User: The target is UPF0235 protein E3J52_05145, from Candidatus Lokiarchaeota.

Target sequence: MGFIEKHSTTKYIIRLHVKTNSKNQKIVKIGDNLKIFLKSKPIQNKANIELLSLIKNKLNISSSQIQIISGSRSRDKSIKITLKENGDKEEIIKKLLI

Starting nanobody, numbered sequentially: EVQLVESGGGLVQPGGSLTLSCAASGFTISGNDFAWYRQAPGKKRELVAGIGDDGDTGYMDSVKGRFTISRDNAKNSVYLQMNSLRAEDTAVYYCATFYPTSGLPPGFSETLWGQGTLVTVSS

In silico complex, binder last:
């Protein structure tokens, strides 16, 4: 339940905690939280661009299918993803964590 | 100035109905996805229902079949019809949308929240 909620048939909202200046890019589930490690310096536009690229590639979706919806200037962010068909919360989590 | 204003909350008995309204001002709602959230005392704010610009809807499991989200772009408003209300539906209800913020790249937005409207379900 924690960090992912279904908005509508094809749309999900995901809460993230972002850490910049990391040696390695990775996504880690810690309890009910999703932590995203990014290589970018804490220059918010660069970190946000890296974040979206990472998630887009993990889920194999296009740029038009992902949007930051809160926390553009914060380490605590939410994104909205739009899938092409009815999605599965568990499948999304699995893809993010591989 | 852009804002969302909720109305329609009140005191109702179990089994009753209420219609919540969310009026947008300072922008037109065309092109925006909307959601209703609620927050009961001592609990996290939770997503209740969502509606896309295309009219696609979704509901949390506990309200499915009882609540209906709708939009009327001509009236610049979003609604939540709540039927068969239960005590656990008692909460402050918030309307929200994901509004583009100037000065950010395309595909970035922030959540715009209304002030909330209180729904109390009590005998």
């Amino acid at each position: 339940m924690g960090f992912i909620e279904k908005h509508s048939t094809t749309k999900y909202i995901i809460r993230l905690h972002v850490k910049t200046n990391s040696k390695n890019q990775k996504i880690v589930k810690i309890g009910d939280n999703l932590k995203i490690f990014l290589k970018s310096k804490p220059i918010q536009n660069k970190a946000n661009i890296e974040l979206l690229s990472l998630i887009k590639n993990k889920l194999n979706i296009s740029s038009s299918q992902i949007q930051i919806i809160s926390g553009s200037r914060s380490r605590d962010k939410s994104i909205k993803i739009t899938l092409k068909e009815n999605g599965d919360k568990e499948e999304i989590i699995k893809k993010l964590l591989i | 100035e852009v804002q969302l204003v909720e109305s329609g909350g009140g005191l109702v008995q179990p089994g009753g109905s209420l219609t919540l309204s969310c009026a947008a001002s300072g922008f037109t709602i065309s092109g925006n996805d909307f959601a209703w959230y609620r927050q009961a005392p001592g609990k996290k704010r939770e997503l209740v229902a969502g509606i896309g610009d295309d009219g696609d809807t979704g509901y949390m499991d506990s309200v499915k079949g009882r609540f209906t989200i709708s939009r009327d772009n001509a009236k610049n408003s979003v609604y939540l019809q709540m039927n068969s209300l239960r005590a656990e539906d008692t909460a402050v209800y918030y309307c929200a949308t994901f509004y583009p913020t100037s000065g950010l790249p395309p595909g970035f937005s922030e959540t715009l929240w209304g002030q909330g409207t209180l729904v109390t379900v009590s005998s």

Reply: All structures and binding effects here are computed predictions, not measurements.

User: How is G58N expected to bind relative to the starting parent?

Reply: Likely far worse. The binder's Gly58, in CDR2, only grazes target His7 and Ser8, and with asparagine no reliable complex is predicted. Those light contacts don't explain the loss.

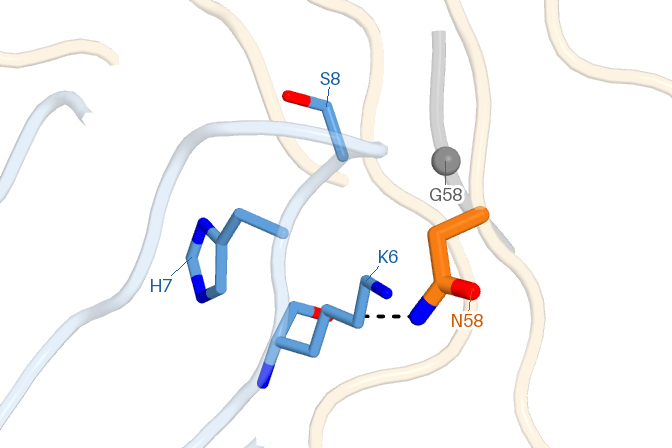
G58N beside target Lys6, His7 and Ser8, with the old side chain gray, the new orange and target residues blue. Throughout, dashed lines are the polar contacts of just the one model drawn; only those that persist from model to model count as bonds in the text.

User: Would G50A help or hurt the interaction?

Reply: It is predicted to hurt badly. Gly50 in CDR2 makes a backbone-to-backbone hydrogen bond with target His7, and the variant has no convincing placement. Even a methyl group may obstruct that close approach.

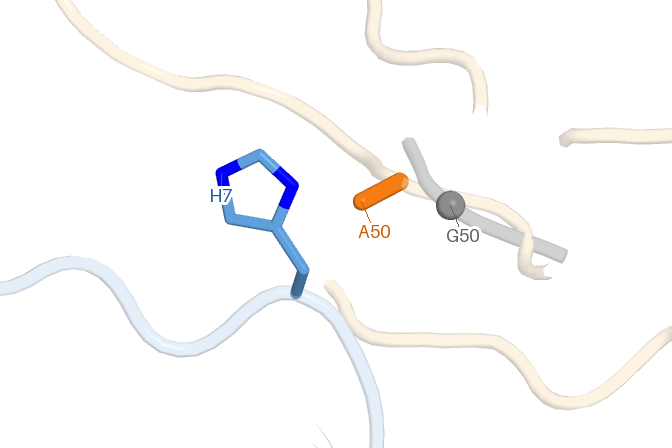
G50A beside target His7.

User: Briefly: G50T with I51T, and binding?

Reply: Predicted binding is severely impaired. The parent's Gly50 bonds to target His7 and its Ile51 brushes that residue, but the variant docks uncertainly. Threonine could crowd position 50 or weaken hydrophobic packing at 51; the effects can't be separated.

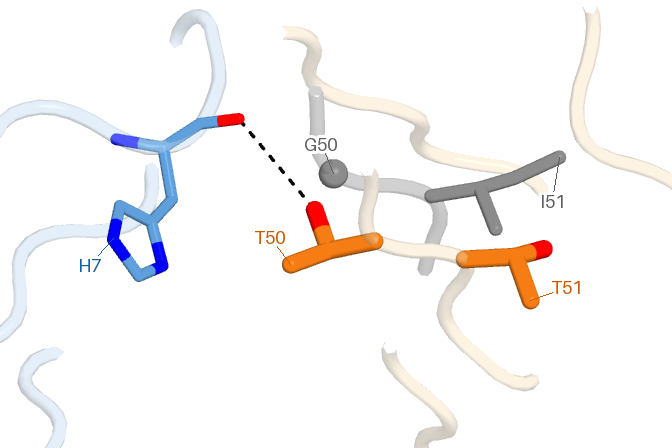
G50T and I51T beside target His7.

User: Say what A35D does to the interaction.

Reply: It greatly loosens the modelled interaction. Ala35 in CDR1 lightly touches target His7, and aspartate leaves no dependable binding mode. A charge may be hard to accommodate where a small nonpolar group sits.

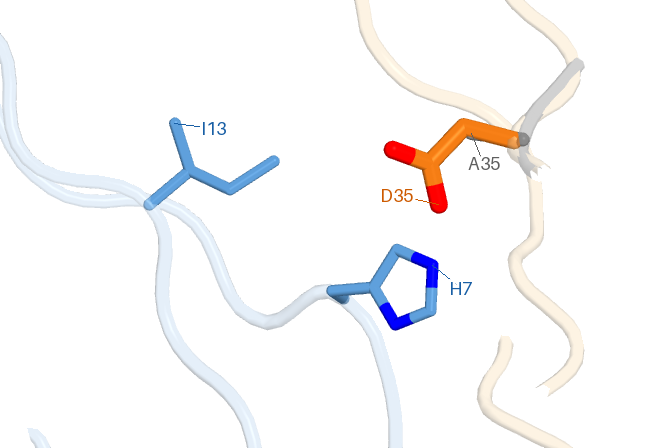
A35D laid onto the parent's pose, with target His7 and Ile13.

User: After G50N, does binding go down?

Reply: Yes, predicted binding falls sharply. With asparagine replacing the glycine that bonds to target His7, the complex becomes uncertain. Alanine fares similarly, suggesting that size matters more than polarity here.

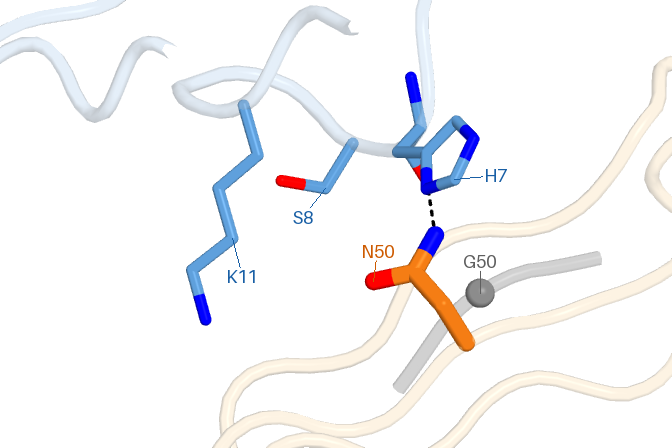
G50N beside target His7, Ser8 and Lys11.

User: Would the G107A variant be a stronger or weaker candidate?

Reply: Much weaker, by prediction. Gly107 in CDR3 skims target Ile66, Gln67 and Ile68, while the alanine variant finds no clear position. The loop may need glycine's flexibility or small size to lie along this strand.

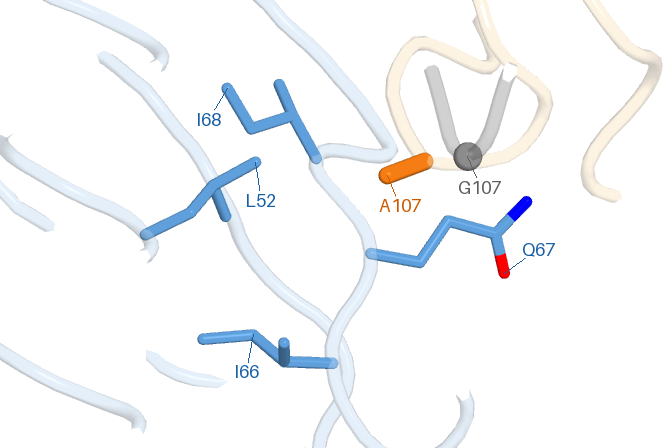
G107A beside target Leu52, Ile66, Gln67 and Ile68.

User: Report the expected outcome of T111V relative to the parent.

Reply: Binding is likely much impaired. Thr111 in CDR3 pairs backbones with target Ile69, and its hydroxyl also bonds to that backbone. Valine, similarly shaped but lacking the hydroxyl, gives no trustworthy complex, so that bond probably matters.

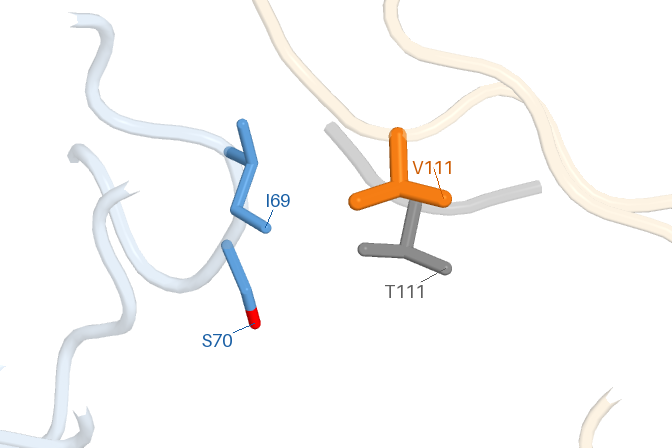
T111V beside target Ile69 and Ser70.

User: Would D56G help or hurt?

Reply: It is predicted to help, and this variant becomes the parent. Asp56 in CDR2 packs against and hydrogen-bonds to target Ser8 and Thr9, which glycine hardly reaches. In exchange, binder Asp53 gains a salt bridge to target Lys11, and binder Thr57 a backbone bond to target Thr9. Glycine may let the loop resettle, outweighing the lost contacts, which include binder Leu47 against target His7 and one bond from binder Ser109 to target Ile68.

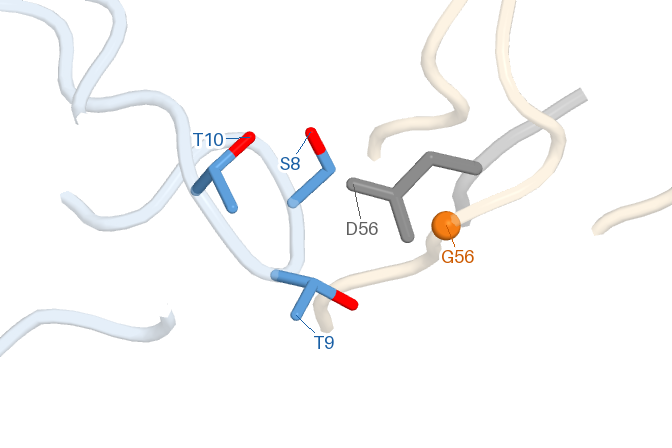
D56G beside target Ser8, Thr9 and Thr10.

User: Briefly: F108W with T111F?

Reply: They strongly impair predicted binding. The parent's Phe108 rests against target Asn48, Ile68 and Ser72, and its Thr111 bonds to target Ile69; the variant has no settled placement. Extra bulk or the missing hydroxyl could be responsible.

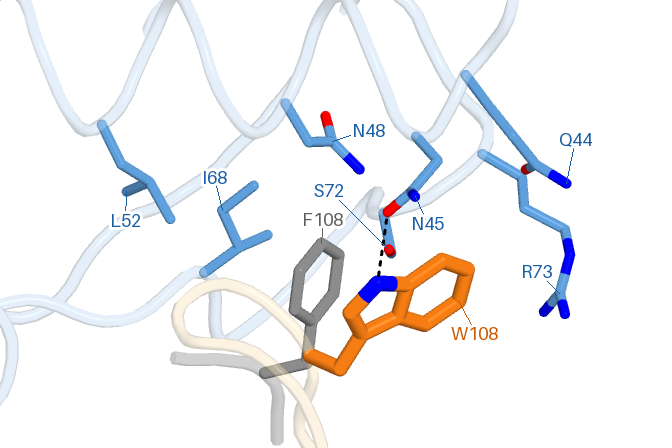
F108W among target residues including Asn48, Leu52, Ile68 and Ser72.

User: What does G58N do on the current parent?

Reply: It tightens the predicted interaction and is carried forward. In this parent Gly58 pairs backbones with target His7. Asparagine instead bonds to the backbone of target Lys6 and lies against Lys6 and Ser8. Binder Phe98 trades target Ile13 for His7, and binder Thr57 loses its backbone pairing with target Thr9. The same edit fares badly with Asp56 present, so Gly56 perhaps gives the loop freedom to accommodate it.

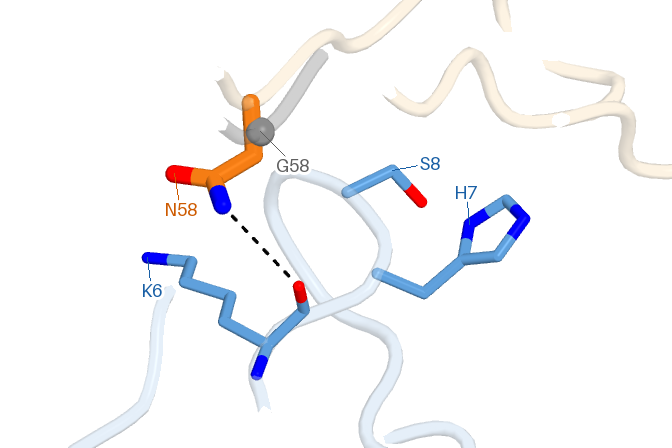
G58N beside target Lys6, His7 and Ser8.

User: Does binding drop after N58G with G103S?

Reply: Yes, it is predicted to drop. Binder position 58 gives up target Lys6 and Ser8 for its earlier bond to His7, and binder Ser109 loses target Gln67, although some contacts return elsewhere. Position 103 in CDR3 makes no lasting contact either way. The reversal at 58 is the likelier cause, since it undoes the previous gain.

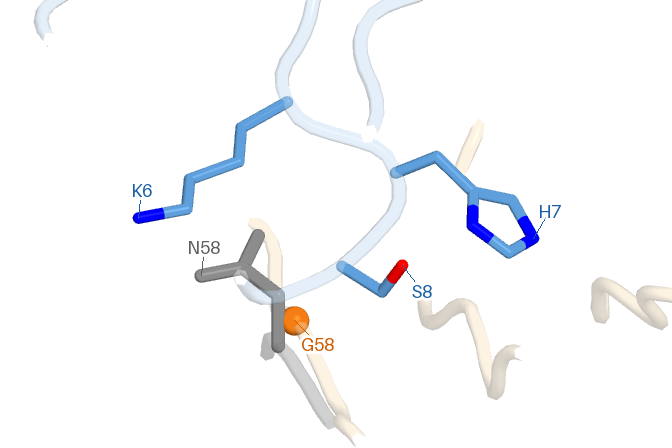
N58G beside target Lys6, His7 and Ser8.

User: Is N58T with F98N a stronger or weaker candidate?

Reply: Far weaker, the predictions suggest, with no credible complex. The edits replace both the asparagine bonding to target Lys6 and the CDR3 ring lying against target His7, Ile69 and Lys80. Either loss could matter.

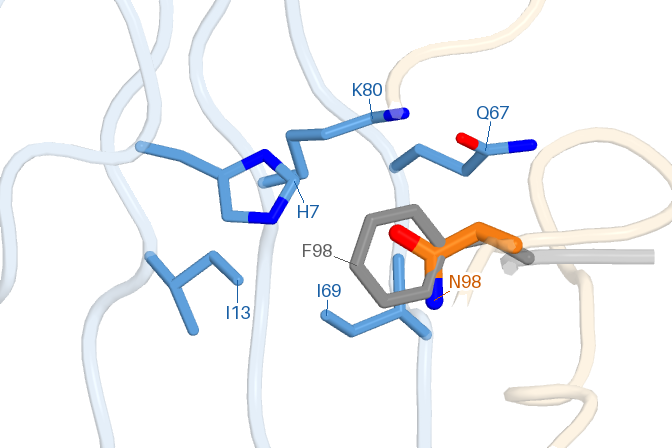
F98N beside target His7, Ile13, Gln67, Ile69 and Lys80.

User: How is G50I expected to compare with the parent?

Reply: Binding is likely far poorer. The binder's Gly50 now only brushes target His7 and Ser8, yet isoleucine leaves the docking unresolved. As with the other replacements here, there seems to be no room for a side chain.

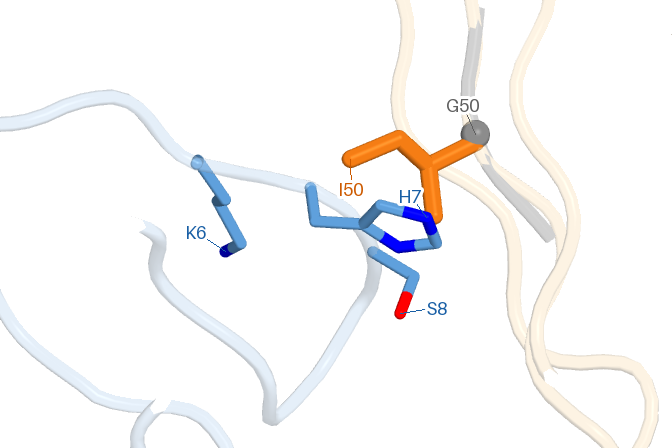
G50I laid onto the parent's pose, with target Lys6, His7 and Ser8.

User: Would F108I with S109A help or hurt?

Reply: Together they help predicted binding, making this the new parent. Binder Ile108 keeps the packing against target Asn48 and Ile68 but drops Leu52. Binder Ala109 loses serine's hydrogen bond to target Gln67, while still touching it and pairing backbones with Ile68. Smaller side chains may fit more comfortably, but the contacts don't explain the gain, and neither edit can be credited alone.

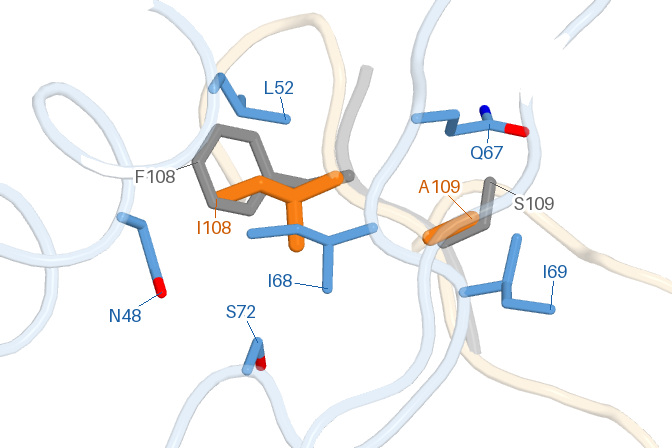
F108I and S109A among target residues including Asn48, Leu52, Gln67 and Ile68.

User: Briefly: D33G with F98T, and binding?

Reply: Heavily impaired in the prediction, with no reliable arrangement. Glycine removes the CDR1 carboxylate that forms salt bridges with target Lys11 and Lys80. Threonine removes the ring covering target His7, Ile69 and Lys80. Both losses plausibly contribute.

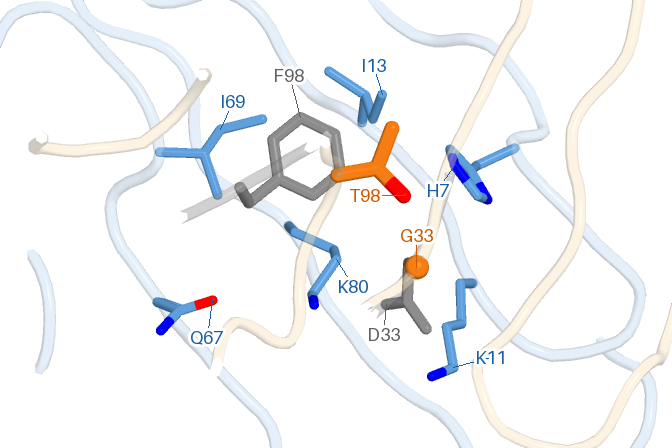
D33G and F98T laid onto the parent's pose, near target residues including His7, Lys11, Ile69 and Lys80.

User: Say what D33G with N58P does to the interaction.

Reply: The pair loosens the modelled interaction drastically, leaving the placement in doubt. The binder again loses the charge facing target Lys11 and Lys80. Proline also lacks asparagine's amide for bonding to target Lys6 and may distort CDR2. Their shares are unknown.

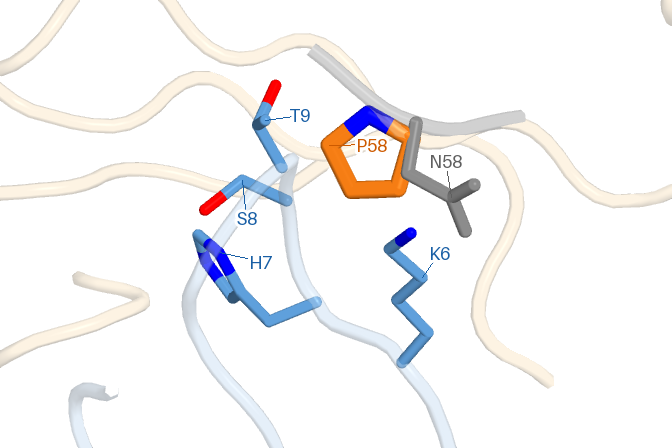
N58P laid onto the parent's pose, with target Lys6, His7, Ser8 and Thr9.

User: Does binding go down after F34M?

Reply: No, predicted binding stays about level, and the parent is kept. Both phenylalanine and methionine at this CDR1 position bond to target His7 through their backbone, which may explain the tolerance.

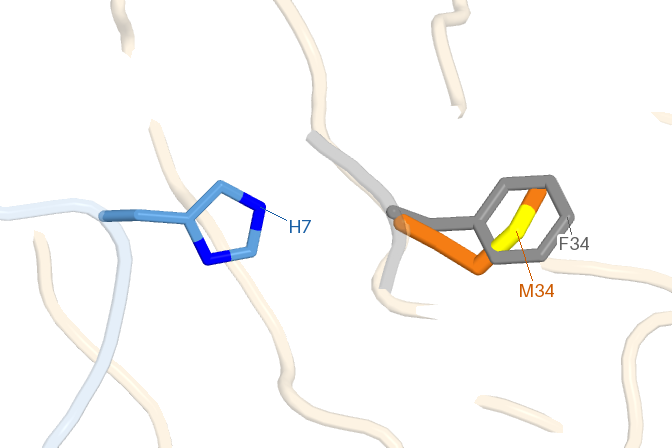
F34M beside target His7.

User: Would G31N make a stronger or weaker candidate?

Reply: Neither; it is predicted to be roughly equivalent, so the parent stays. Neither residue at this CDR1 position keeps steady contact with the target.

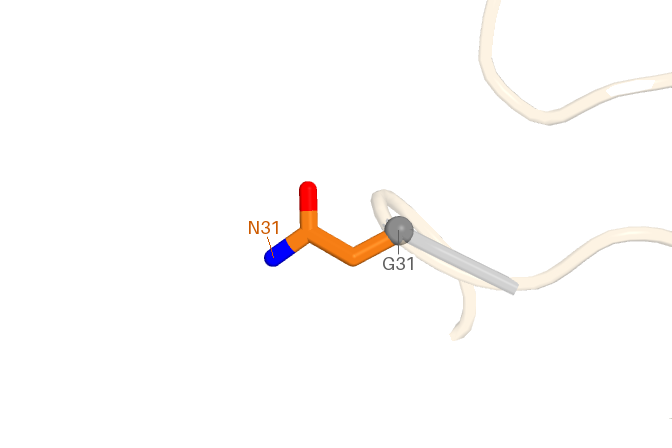
G31N, with no target residue close enough to draw.

User: Which design is best overall?

Reply: The one carrying D56G, G58N, F108I and S109A. It is predicted to bind far better than the start, with a confidently modelled interface.

Final sequence: EVQLVESGGGLVQPGGSLTLSCAASGFTISGNDFAWYRQAPGKKRELVAGIGDDGGTNYMDSVKGRFTISRDNAKNSVYLQMNSLRAEDTAVYYCATFYPTSGLPPGIAETLWGQGTLVTVSS

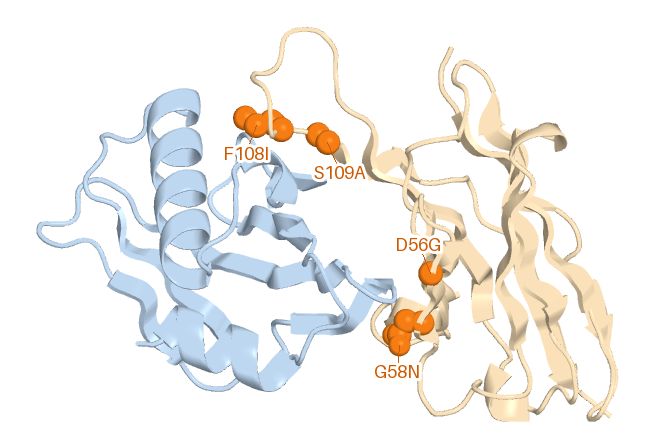
The final complex, target pale blue and binder pale orange, with changed side chains as orange spheres.

User: What does this target want from a binder?

Reply: The predictions favor hydrogen bonds along two target strands. On one, binder Gly107, Ala109 and Thr111 pair backbones with target Ile68 and Ile69, supported by the threonine hydroxyl and hydrophobic packing from binder Ile108. On the other, the binder's Phe34 backbone meets target His7, and its Asn58 amide meets target Lys6, a benefit seen only with glycine at binder position 56.

They also favor keeping the binder's acidic Asp33 against target Lys11 and Lys80, its Asp53 against Lys11, and its aromatic Phe98 over target His7, Ile69 and Lys80, though no variant isolates these. They disfavor side chains at binder positions 50 and 107, aspartate at 35, and losing the hydroxyl at 111.